# Mutating a minibinder against the ribonuclease P protein component

The target is the ribonuclease P protein component from Prevotellaceae.

Target sequence: MVEKPSNSFPKQERICSKKLMDRLFNGRESHAMSAYPIRVIYRFETQEGGDDELPKAQVLMSVPKKCFKRAVKRNRVKRQMREAYRCNRHLLTAQVPENKSVLIAFVWLDAALYPTKEVAEKMKNLLQRISEKL

Starting minibinder: SNEEDIEFLLDILMLLMSMIEEVLDELEDEEEEDEEDEEEKEKAKIAEELQKELQKLRKQAIEGEIDSEELRDAIKKIFDIFYDIFIN

Computed backbone of the complex, before any changes:
Amino acid sequence: MVEKPSNSFPKQERICSKKLMDRLFNGRESHAMSAYPIRVIYRFETQEGGDDELPKAQVLMSVPKKCFKRAVKRNRVKRQMREAYRCNRHLLTAQVPENKSVLIAFVWLDAALYPTKEVAEKMKNLLQRISEKL
Amino acid sequence: SNEEDIEFLLDILMLLMSMIEEVLDELEDEEEEDEEDEEEKEKAKIAEELQKELQKLRKQAIEGEIDSEELRDAIKKIFDIFYDIFIN
Repeated sequence: MVEKPSNSFPKQERICSKKLMDRLFNGRESHAMSAYPIRVIYRFETQEGGDDELPKAQVLMSVPKKCFKRAVKRNRVKRQMREAYRCNRHLLTAQVPENKSVLIAFVWLDAALYPTKEVAEKMKNLLQRISEKL
Repeated sequence: SNEEDIEFLLDILMLLMSMIEEVLDELEDEEEEDEEDEEEKEKAKIAEELQKELQKLRKQAIEGEIDSEELRDAIKKIFDIFYDIFIN
């Protein structure tokens, strides 16, 4: 399958973001923490049951326009965070009990670009700290 | 506490603003290629108005002019309006 030609916000992603945001927003046990320049809002959920396997983690990456006016830079930082998460998510997902899952929203806070290694270090810090709240 | 609730709600507000910004970026890309689509232009205007409302709410919350329950209700209304328009 050919990759999408633009970094648009397609309808399926809007539906997923609505569901995640709604659950974070309505949850009494949603929490936040930071490892500058990344902030995270997260919530643990108990599996709802059914035949389908519940994903261990559902994530949203946010890079606000106030940080970077140009979409190219926002998309670059978003890719850095996604890659850092993908490479390190096991630090959290391996600790999540079989009957639970986690909802996570990551928000970038700074107006500067960071080296990929530093983004990974901050991501590792946050994922470890979230797992310690289980 | 009310202060902790305000801080959390400001995090949610920032997330919602970011989602609105992404939709506006997408609409700008489509507008460049298409002849004027009145529906898409109207959606963009509504999204911009929602951003302005969120900016007002943020200022009110930082200045202590709105409590956490009022802020939560206001953000929820904007959240529902935004997603109703952009998921249909």

Every structure and binding outcome described here was computed, and none was measured in an experiment.

## Round 1: Ile75Met

Ile75, in the binder's third helix, rested against the target's Phe25. With methionine in its place, predicted binding was weaker, and the starting design remained the reference.

Met75 still touched Phe25, but elsewhere the binder's Met19 and Glu22 lost contact with the target's Phe9. A flexible methionine may support the surrounding packing less well than a compact, branched isoleucine.

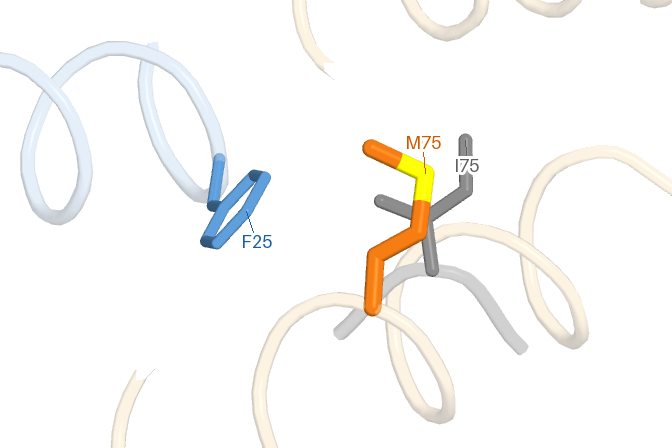
Ile75Met beside the target's Phe25, with the old side chain in gray, the new one in orange and target residues in blue. In every panel, a dashed line is a polar contact in that particular model; the text counts only contacts that most of the models share.

## Round 2: Tyr83Glu

Further along that helix, Tyr83 hydrogen-bonded to the target's Ser17 and lay against its Lys18. The modelled interface deteriorated on changing it to glutamate, so the mutation was dropped.

Glu83 formed a salt bridge with the target's Lys18 but gave up the hydrogen bond. An exposed charge pair was probably poor compensation for losing a broad aromatic ring.

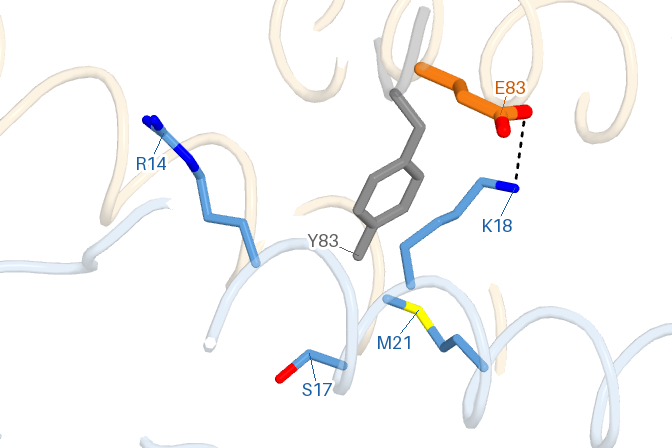
Tyr83Glu with the target's Arg14, Ser17, Lys18 and Met21.

## Round 3: Leu27Tyr

Leu27, in the binder's first helix, had no consistent contact with the target. Tyrosine was predicted to be tolerated, and the reference stayed as it was.

The larger ring found no lasting partner on the target either, which likely explains why it mattered so little.

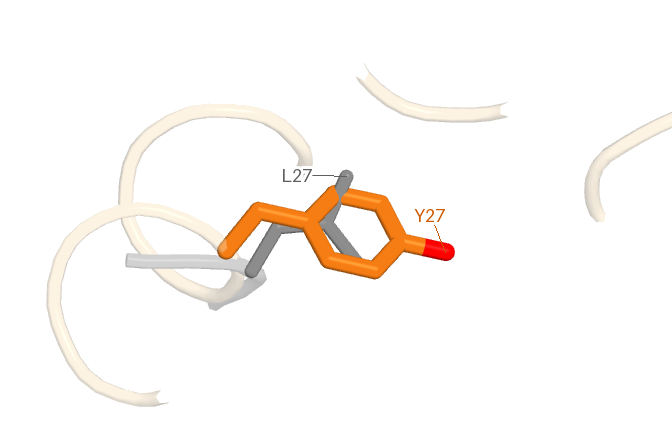
Leu27Tyr, with no target residue near enough to be drawn.

## Round 4: Phe8Met

Near the start of the first helix, the binder's Phe8 sat against the target's Ser30 and Ile41. Predicted affinity fell with methionine, which was not kept.

Met8 preserved those contacts and also reached the target's His31 and Ala32, while the binder's distant Ile87 lost a backbone hydrogen bond to the target's Lys11. The local contacts do not explain the decline.

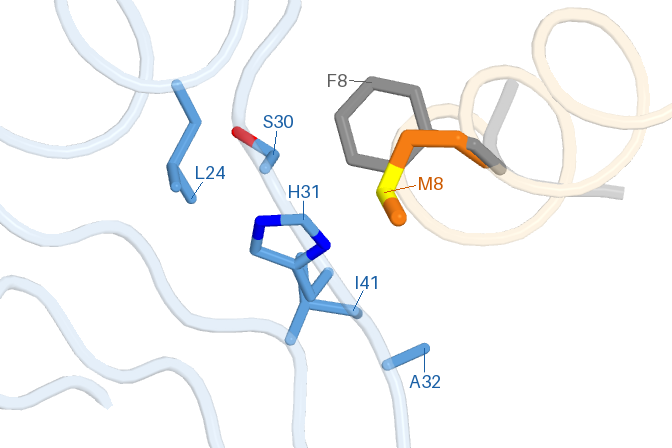
Phe8Met among the target's Leu24, Ser30, His31, Ala32 and Ile41.

## Round 5: Glu26Pro

The binder's Glu26, late in the first helix, hydrogen-bonded to the backbone of the target's Phe9. Proline was predicted to be severely damaging and was discarded.

Pro26 made no stable contact, the binder shifted on the target, and its Glu21 lost a hydrogen bond to the backbone of the target's Lys65. Proline lacks both glutamate's carboxylate and the backbone NH that a helix relies on, so it may have removed an anchor and strained the helix at once.

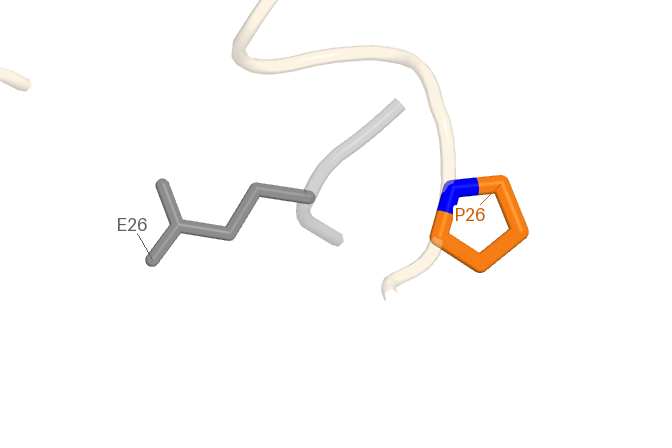
Glu26Pro, with the old binder laid onto the new pose and no target residue close enough to be drawn.

## Round 6: Phe79Val

From the third helix, the binder's Phe79 lay across the target's Lys18, Met21 and Asp22. Shrinking it to valine made predicted binding far weaker, and phenylalanine stayed.

Val79 had no dependable contact with the target, and the binder's nearby Tyr83 lost its hydrogen bond to the target's Ser17. Valine is hydrophobic too, but it appears too short to cover the surface that the ring had covered.

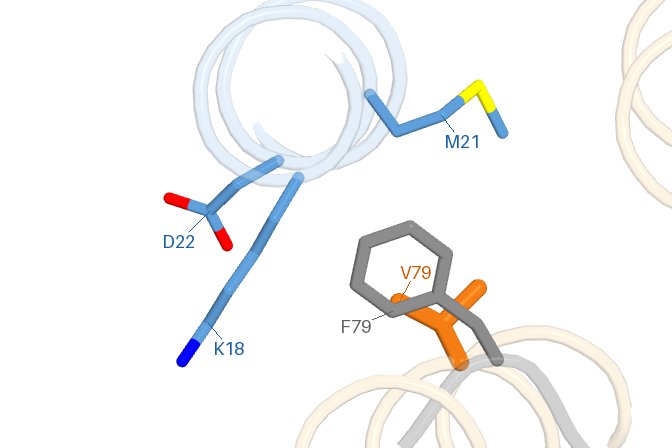
Phe79Val facing the target's Lys18, Met21 and Asp22.

## Round 7: Glu26Gly

This mutation removed the side chain of the binder's Glu26, which hydrogen-bonded to the target's Phe9 backbone. Predicted affinity fell, leaving the reference unchanged.

Gly26 did not engage the target, and the binder's Met19, Glu22 and Val23 all came away from Phe9. Glycine and proline both lose the carboxylate and both favor helices poorly, so either effect could be responsible.

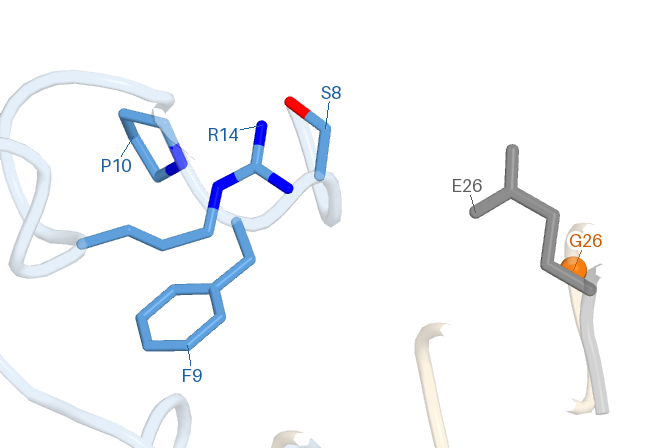
Glu26Gly near the target's Ser8, Phe9, Pro10 and Arg14.

## Round 8: Met19Gln

Midway along the first helix, the binder's Met19 touched the target's Phe9 and Leu60. With glutamine, the modelled interface improved, and this design became the reference.

Gln19 kept the contact with Leu60 and exchanged Phe9 for the target's Met21. Glutamine has a reach similar to methionine's but ends in a neutral amide, which may suit a site where polar and hydrophobic target residues meet.

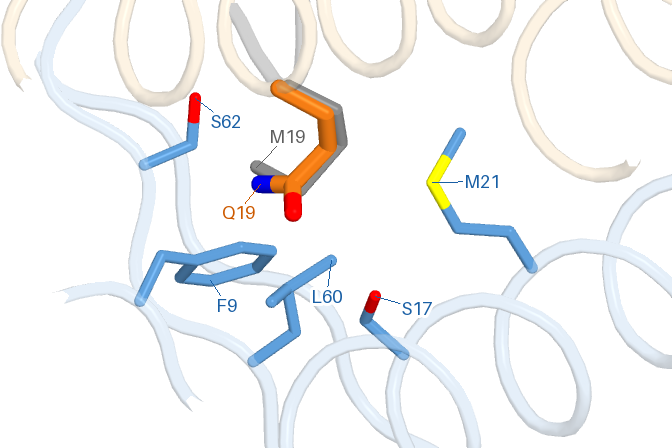
Met19Gln with the target's Phe9, Ser17, Met21, Leu60 and Ser62.

## Round 9: Glu26Pro

In the new reference, the binder's Glu26 touched the target's Phe9, hydrogen-bonded to its backbone and formed a salt bridge with the target's Arg14. Proline in this background gave weaker predicted binding and was set aside.

Pro26 only grazed the target's Ser8. The penalty was smaller than in round 5, but the likely causes were the same: lost polar contacts and a residue ill suited to a helix.

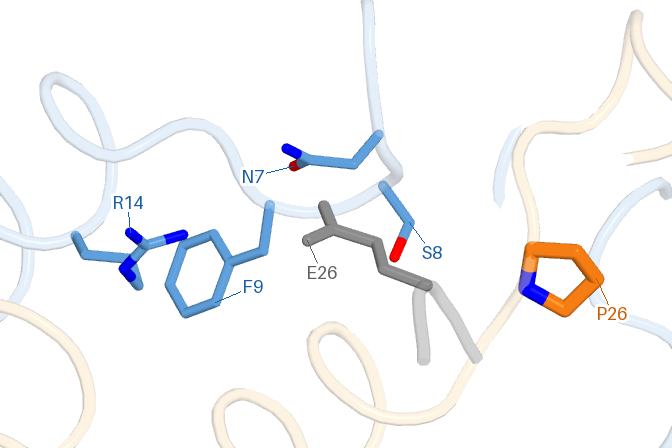
Glu26Pro alongside the target's Asn7, Ser8, Phe9 and Arg14.

## Round 10: Met14Ile

The binder's Met14, in the first helix, leaned on the target's Pro64 and Val107. Isoleucine left predicted affinity about the same and was not adopted.

The shorter Ile14 only brushed those residues. Close packing here seems to contribute little, at least when the replacement is also hydrophobic.

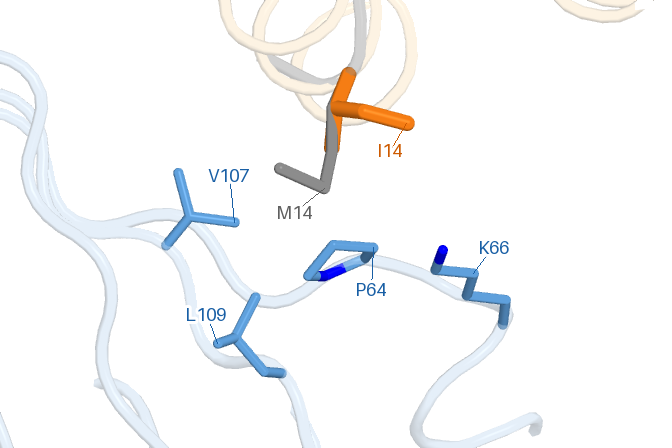
Met14Ile near the target's Pro64, Lys66, Val107 and Leu109.

## Round 11: Phe79Arg

Arginine replaced the binder's Phe79, the ring spanning the target's Lys18, Met21 and Asp22. The change was predicted to be damaging, so the reference held.

Arg79 formed a salt bridge with the target's Asp22 and touched its Phe25, but no longer covered its Lys18 or Met21. The binder's Lys76 also lost its own bridge to Asp22, so one charge pair simply replaced another. As with valine, the missing aromatic surface is the likely cost.

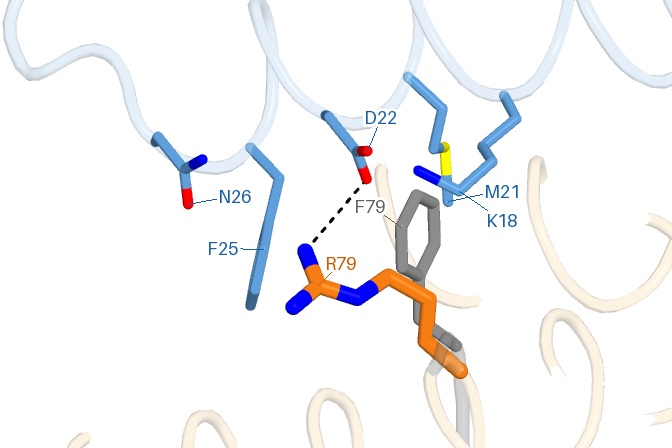
Phe79Arg with the target's Lys18, Met21, Asp22, Phe25 and Asn26.

## Round 12: Glu21His

Glu21, in the binder's first helix, lay against the target's Lys65 and hydrogen-bonded to its backbone. Predicted affinity fell sharply with histidine, and the mutation went no further.

His21 still touched Lys65, but the hydrogen bond was gone. A carboxylate is a good acceptor for a backbone NH, and its charge complements the target's nearby Lys65 and Arg74. A mostly neutral histidine probably could not fill either role here.

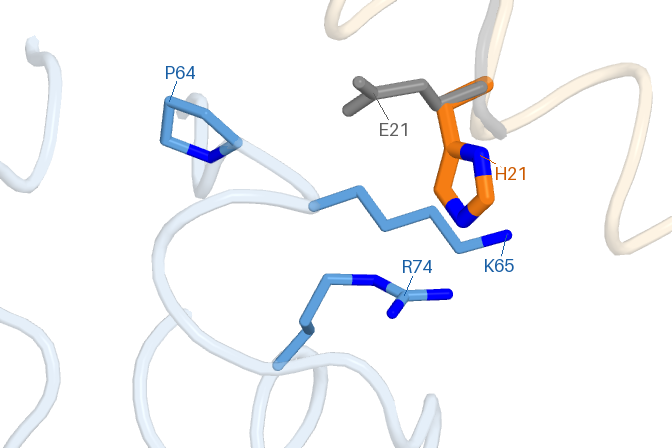
Glu21His beside the target's Pro64, Lys65 and Arg74.

## Round 13: Asp11Glu

The binder's Asp11, early in the first helix, formed a salt bridge with the target's Arg39 and packed against both that residue and the target's Ile41. Lengthening it to glutamate made the modelled interface deteriorate, so aspartate was retained.

Glu11 made the same contacts, though the binder's Met14 slipped off the target's Val107. The extra methylene may fit this spot less snugly, but the contacts offer no firm explanation.

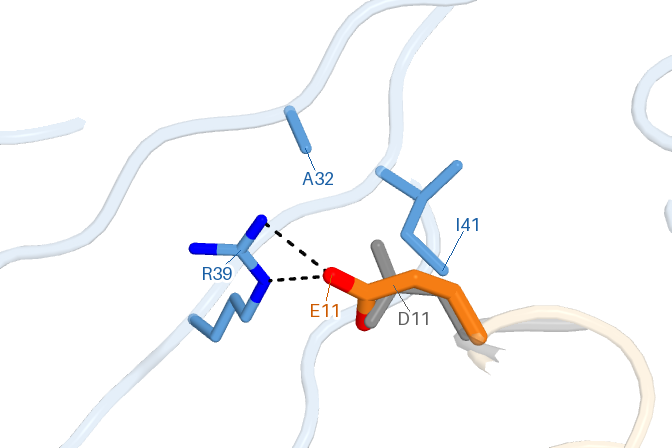
Asp11Glu with the target's Ala32, Arg39 and Ile41.

## Round 14: Ser18Val

Ser18, in the middle of the binder's first helix, hydrogen-bonded to the target's Ser62. Predicted affinity rose with valine, and the design carrying Ser18Val + Met19Gln became the reference.

Val18 gave up the hydrogen bond and nestled against the target's Ser62, Val63 and Pro64. Filling this space with a small hydrophobic side chain was apparently worth more than the polar contact, even though the binder's Leu15 lost touch with the target's Ile41, and its Gln19 with the target's Leu60.

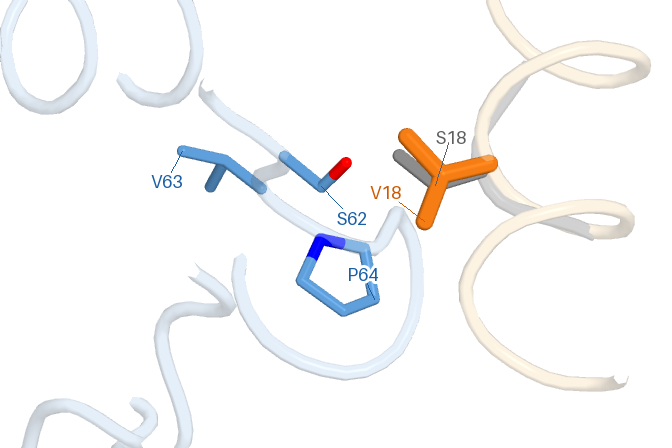
Ser18Val against the target's Ser62, Val63 and Pro64.

## Round 15: Tyr83Trp

The binder's Tyr83 still hydrogen-bonded to the target's Ser17 and rested on its Lys18. Tryptophan made no appreciable difference to predicted binding, and the reference kept tyrosine.

Trp83 spread over the target's Arg14, Ser17 and Lys18, while the hydrogen bonds to Ser17 from both this position and the binder's Gln19 disappeared. Broader packing may have offset those losses. Taken with the glutamate result, this suggests that the ring matters more than the hydroxyl.

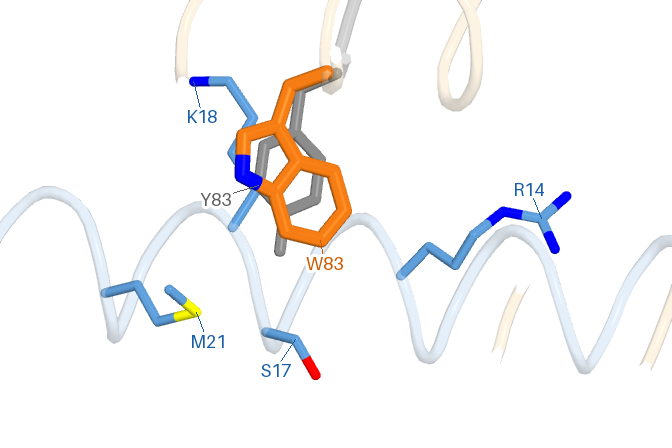
Tyr83Trp with the target's Arg14, Ser17, Lys18 and Met21.

## Round 16: Phe8Met

In the current reference, the binder's Phe8 touched only the target's Ser30. Methionine was predicted to be tolerated here, with no gain to carry forward.

Met8 contacted the target's Ser30, His31 and Ile41. The same mutation had lowered predicted affinity in round 4, when the ring also touched Ile41, so there may have been less to lose this time. In neither background did wider contact bring a benefit.

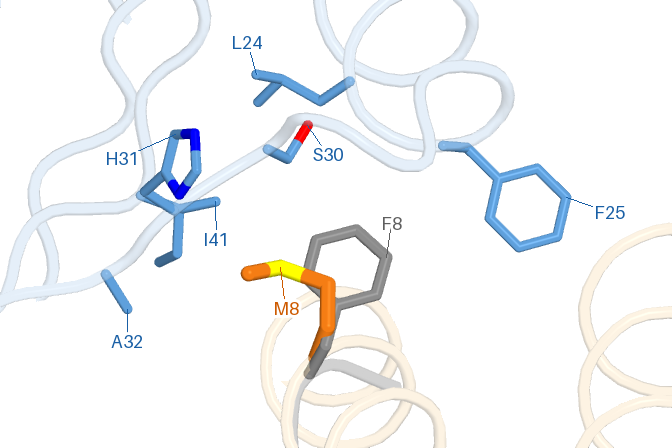
Phe8Met near the target's Leu24, Phe25, Ser30, His31, Ala32 and Ile41.

## Round 17: Ile87Leu

At the end of the third helix, the binder's Ile87 packed against the target's Ile15 and Lys18 and made a backbone hydrogen bond to its Lys11. The modelled interface was essentially as good with leucine, and the reference did not change.

Leu87 lost the hydrogen bond but kept the packing and extended it to the target's Arg14. Either isomer seems able to cover this patch.

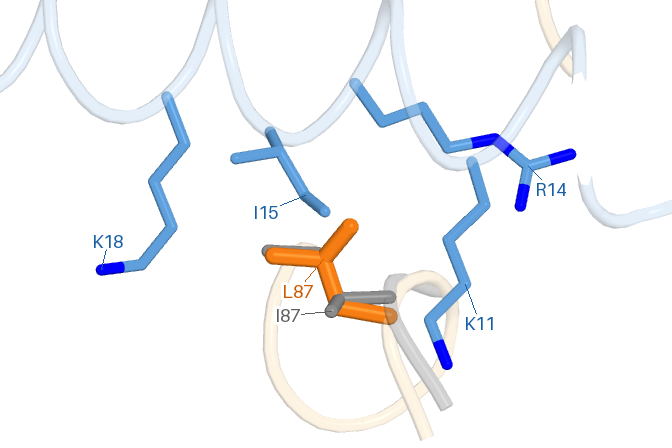
Ile87Leu among the target's Lys11, Arg14, Ile15 and Lys18.

## Round 18: Asn88Gln

Asn88, the binder's C-terminal residue, had no persistent partner on the target. Predicted affinity held level with glutamine, which was not taken up.

Gln88 was similarly unengaged, as might be expected of a conservative change at a loose chain end.

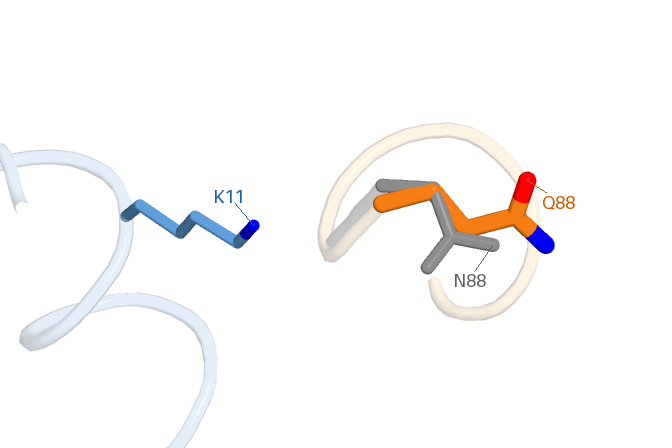
Asn88Gln near the target's Lys11.

## Round 19: Gln19Lys

By this point the binder's Gln19 hydrogen-bonded to the target's Ser17 and packed against its Met21. Lysine weakened predicted binding, so glutamine remained.

Lys19 lost both interactions and made only glancing contact with the target's Leu60. The binder's Glu26 also lost its salt bridge to the target's Arg14. A positive charge is probably unwelcome on this basic, partly hydrophobic surface, where neutral methionine and glutamine had both packed.

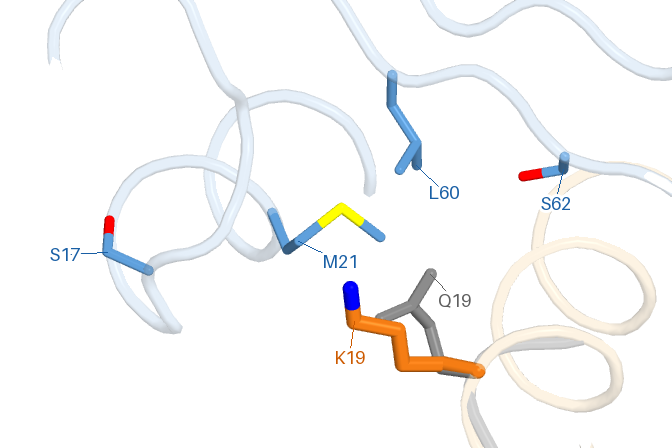
Gln19Lys with the target's Ser17, Met21, Leu60 and Ser62.

## The final design: Ser18Val + Met19Gln

The best design overall differed from the start at two adjacent positions in the first helix. Its predicted binding was stronger than the starting design's, and its interface was modelled with confidence.

Final sequence: SNEEDIEFLLDILMLLMVQIEEVLDELEDEEEEDEEDEEEKEKAKIAEELQKELQKLRKQAIEGEIDSEELRDAIKKIFDIFYDIFIN

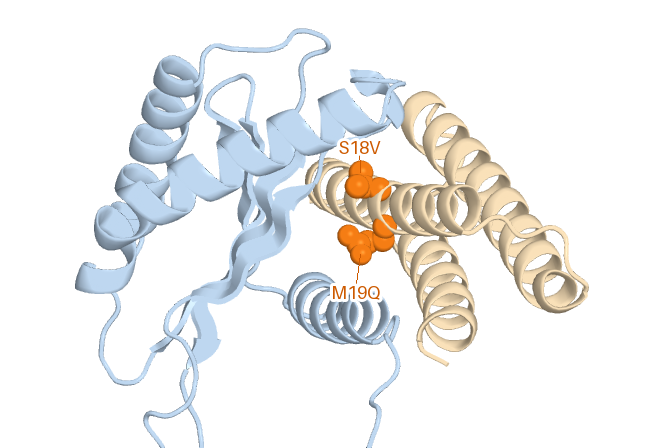
The whole final complex, with the target in pale blue, the binder in pale orange and the side chains changed by Ser18Val + Met19Gln as orange spheres.

## What this target wants from a binder

Along the binder's first helix, the predictions favor a small hydrophobic residue at position 18, where valine meets the target's Ser62, Val63 and Pro64. Next door at 19, they favor a neutral, polar glutamine facing the target's Ser17 and Met21.

They also favor acidic residues around this center. The binder's Glu21 holds the backbone of the target's Lys65, its Glu26 pairs with the target's Arg14, and its Asp11 suits the target's Arg39 better than glutamate does. The binder's Glu7, Glu22 and Asp25 add modelled salt bridges, and its Ile12 and Leu15 add hydrophobic packing, although none of these was mutated.

On the third helix, the preference is for phenylalanine at 79 over the target's Lys18, Met21 and Asp22, an aromatic ring at 83, and isoleucine at 75 against the target's Phe25. Binder positions 14, 27, 87 and 88 accepted the replacements tried, and methionine at 8 was neutral at best.

The predictions argue against shrinking the ring at binder position 79, trading either third-helix interface ring for a salt bridge, or placing lysine at 19, histidine at 21, or proline or glycine at 26.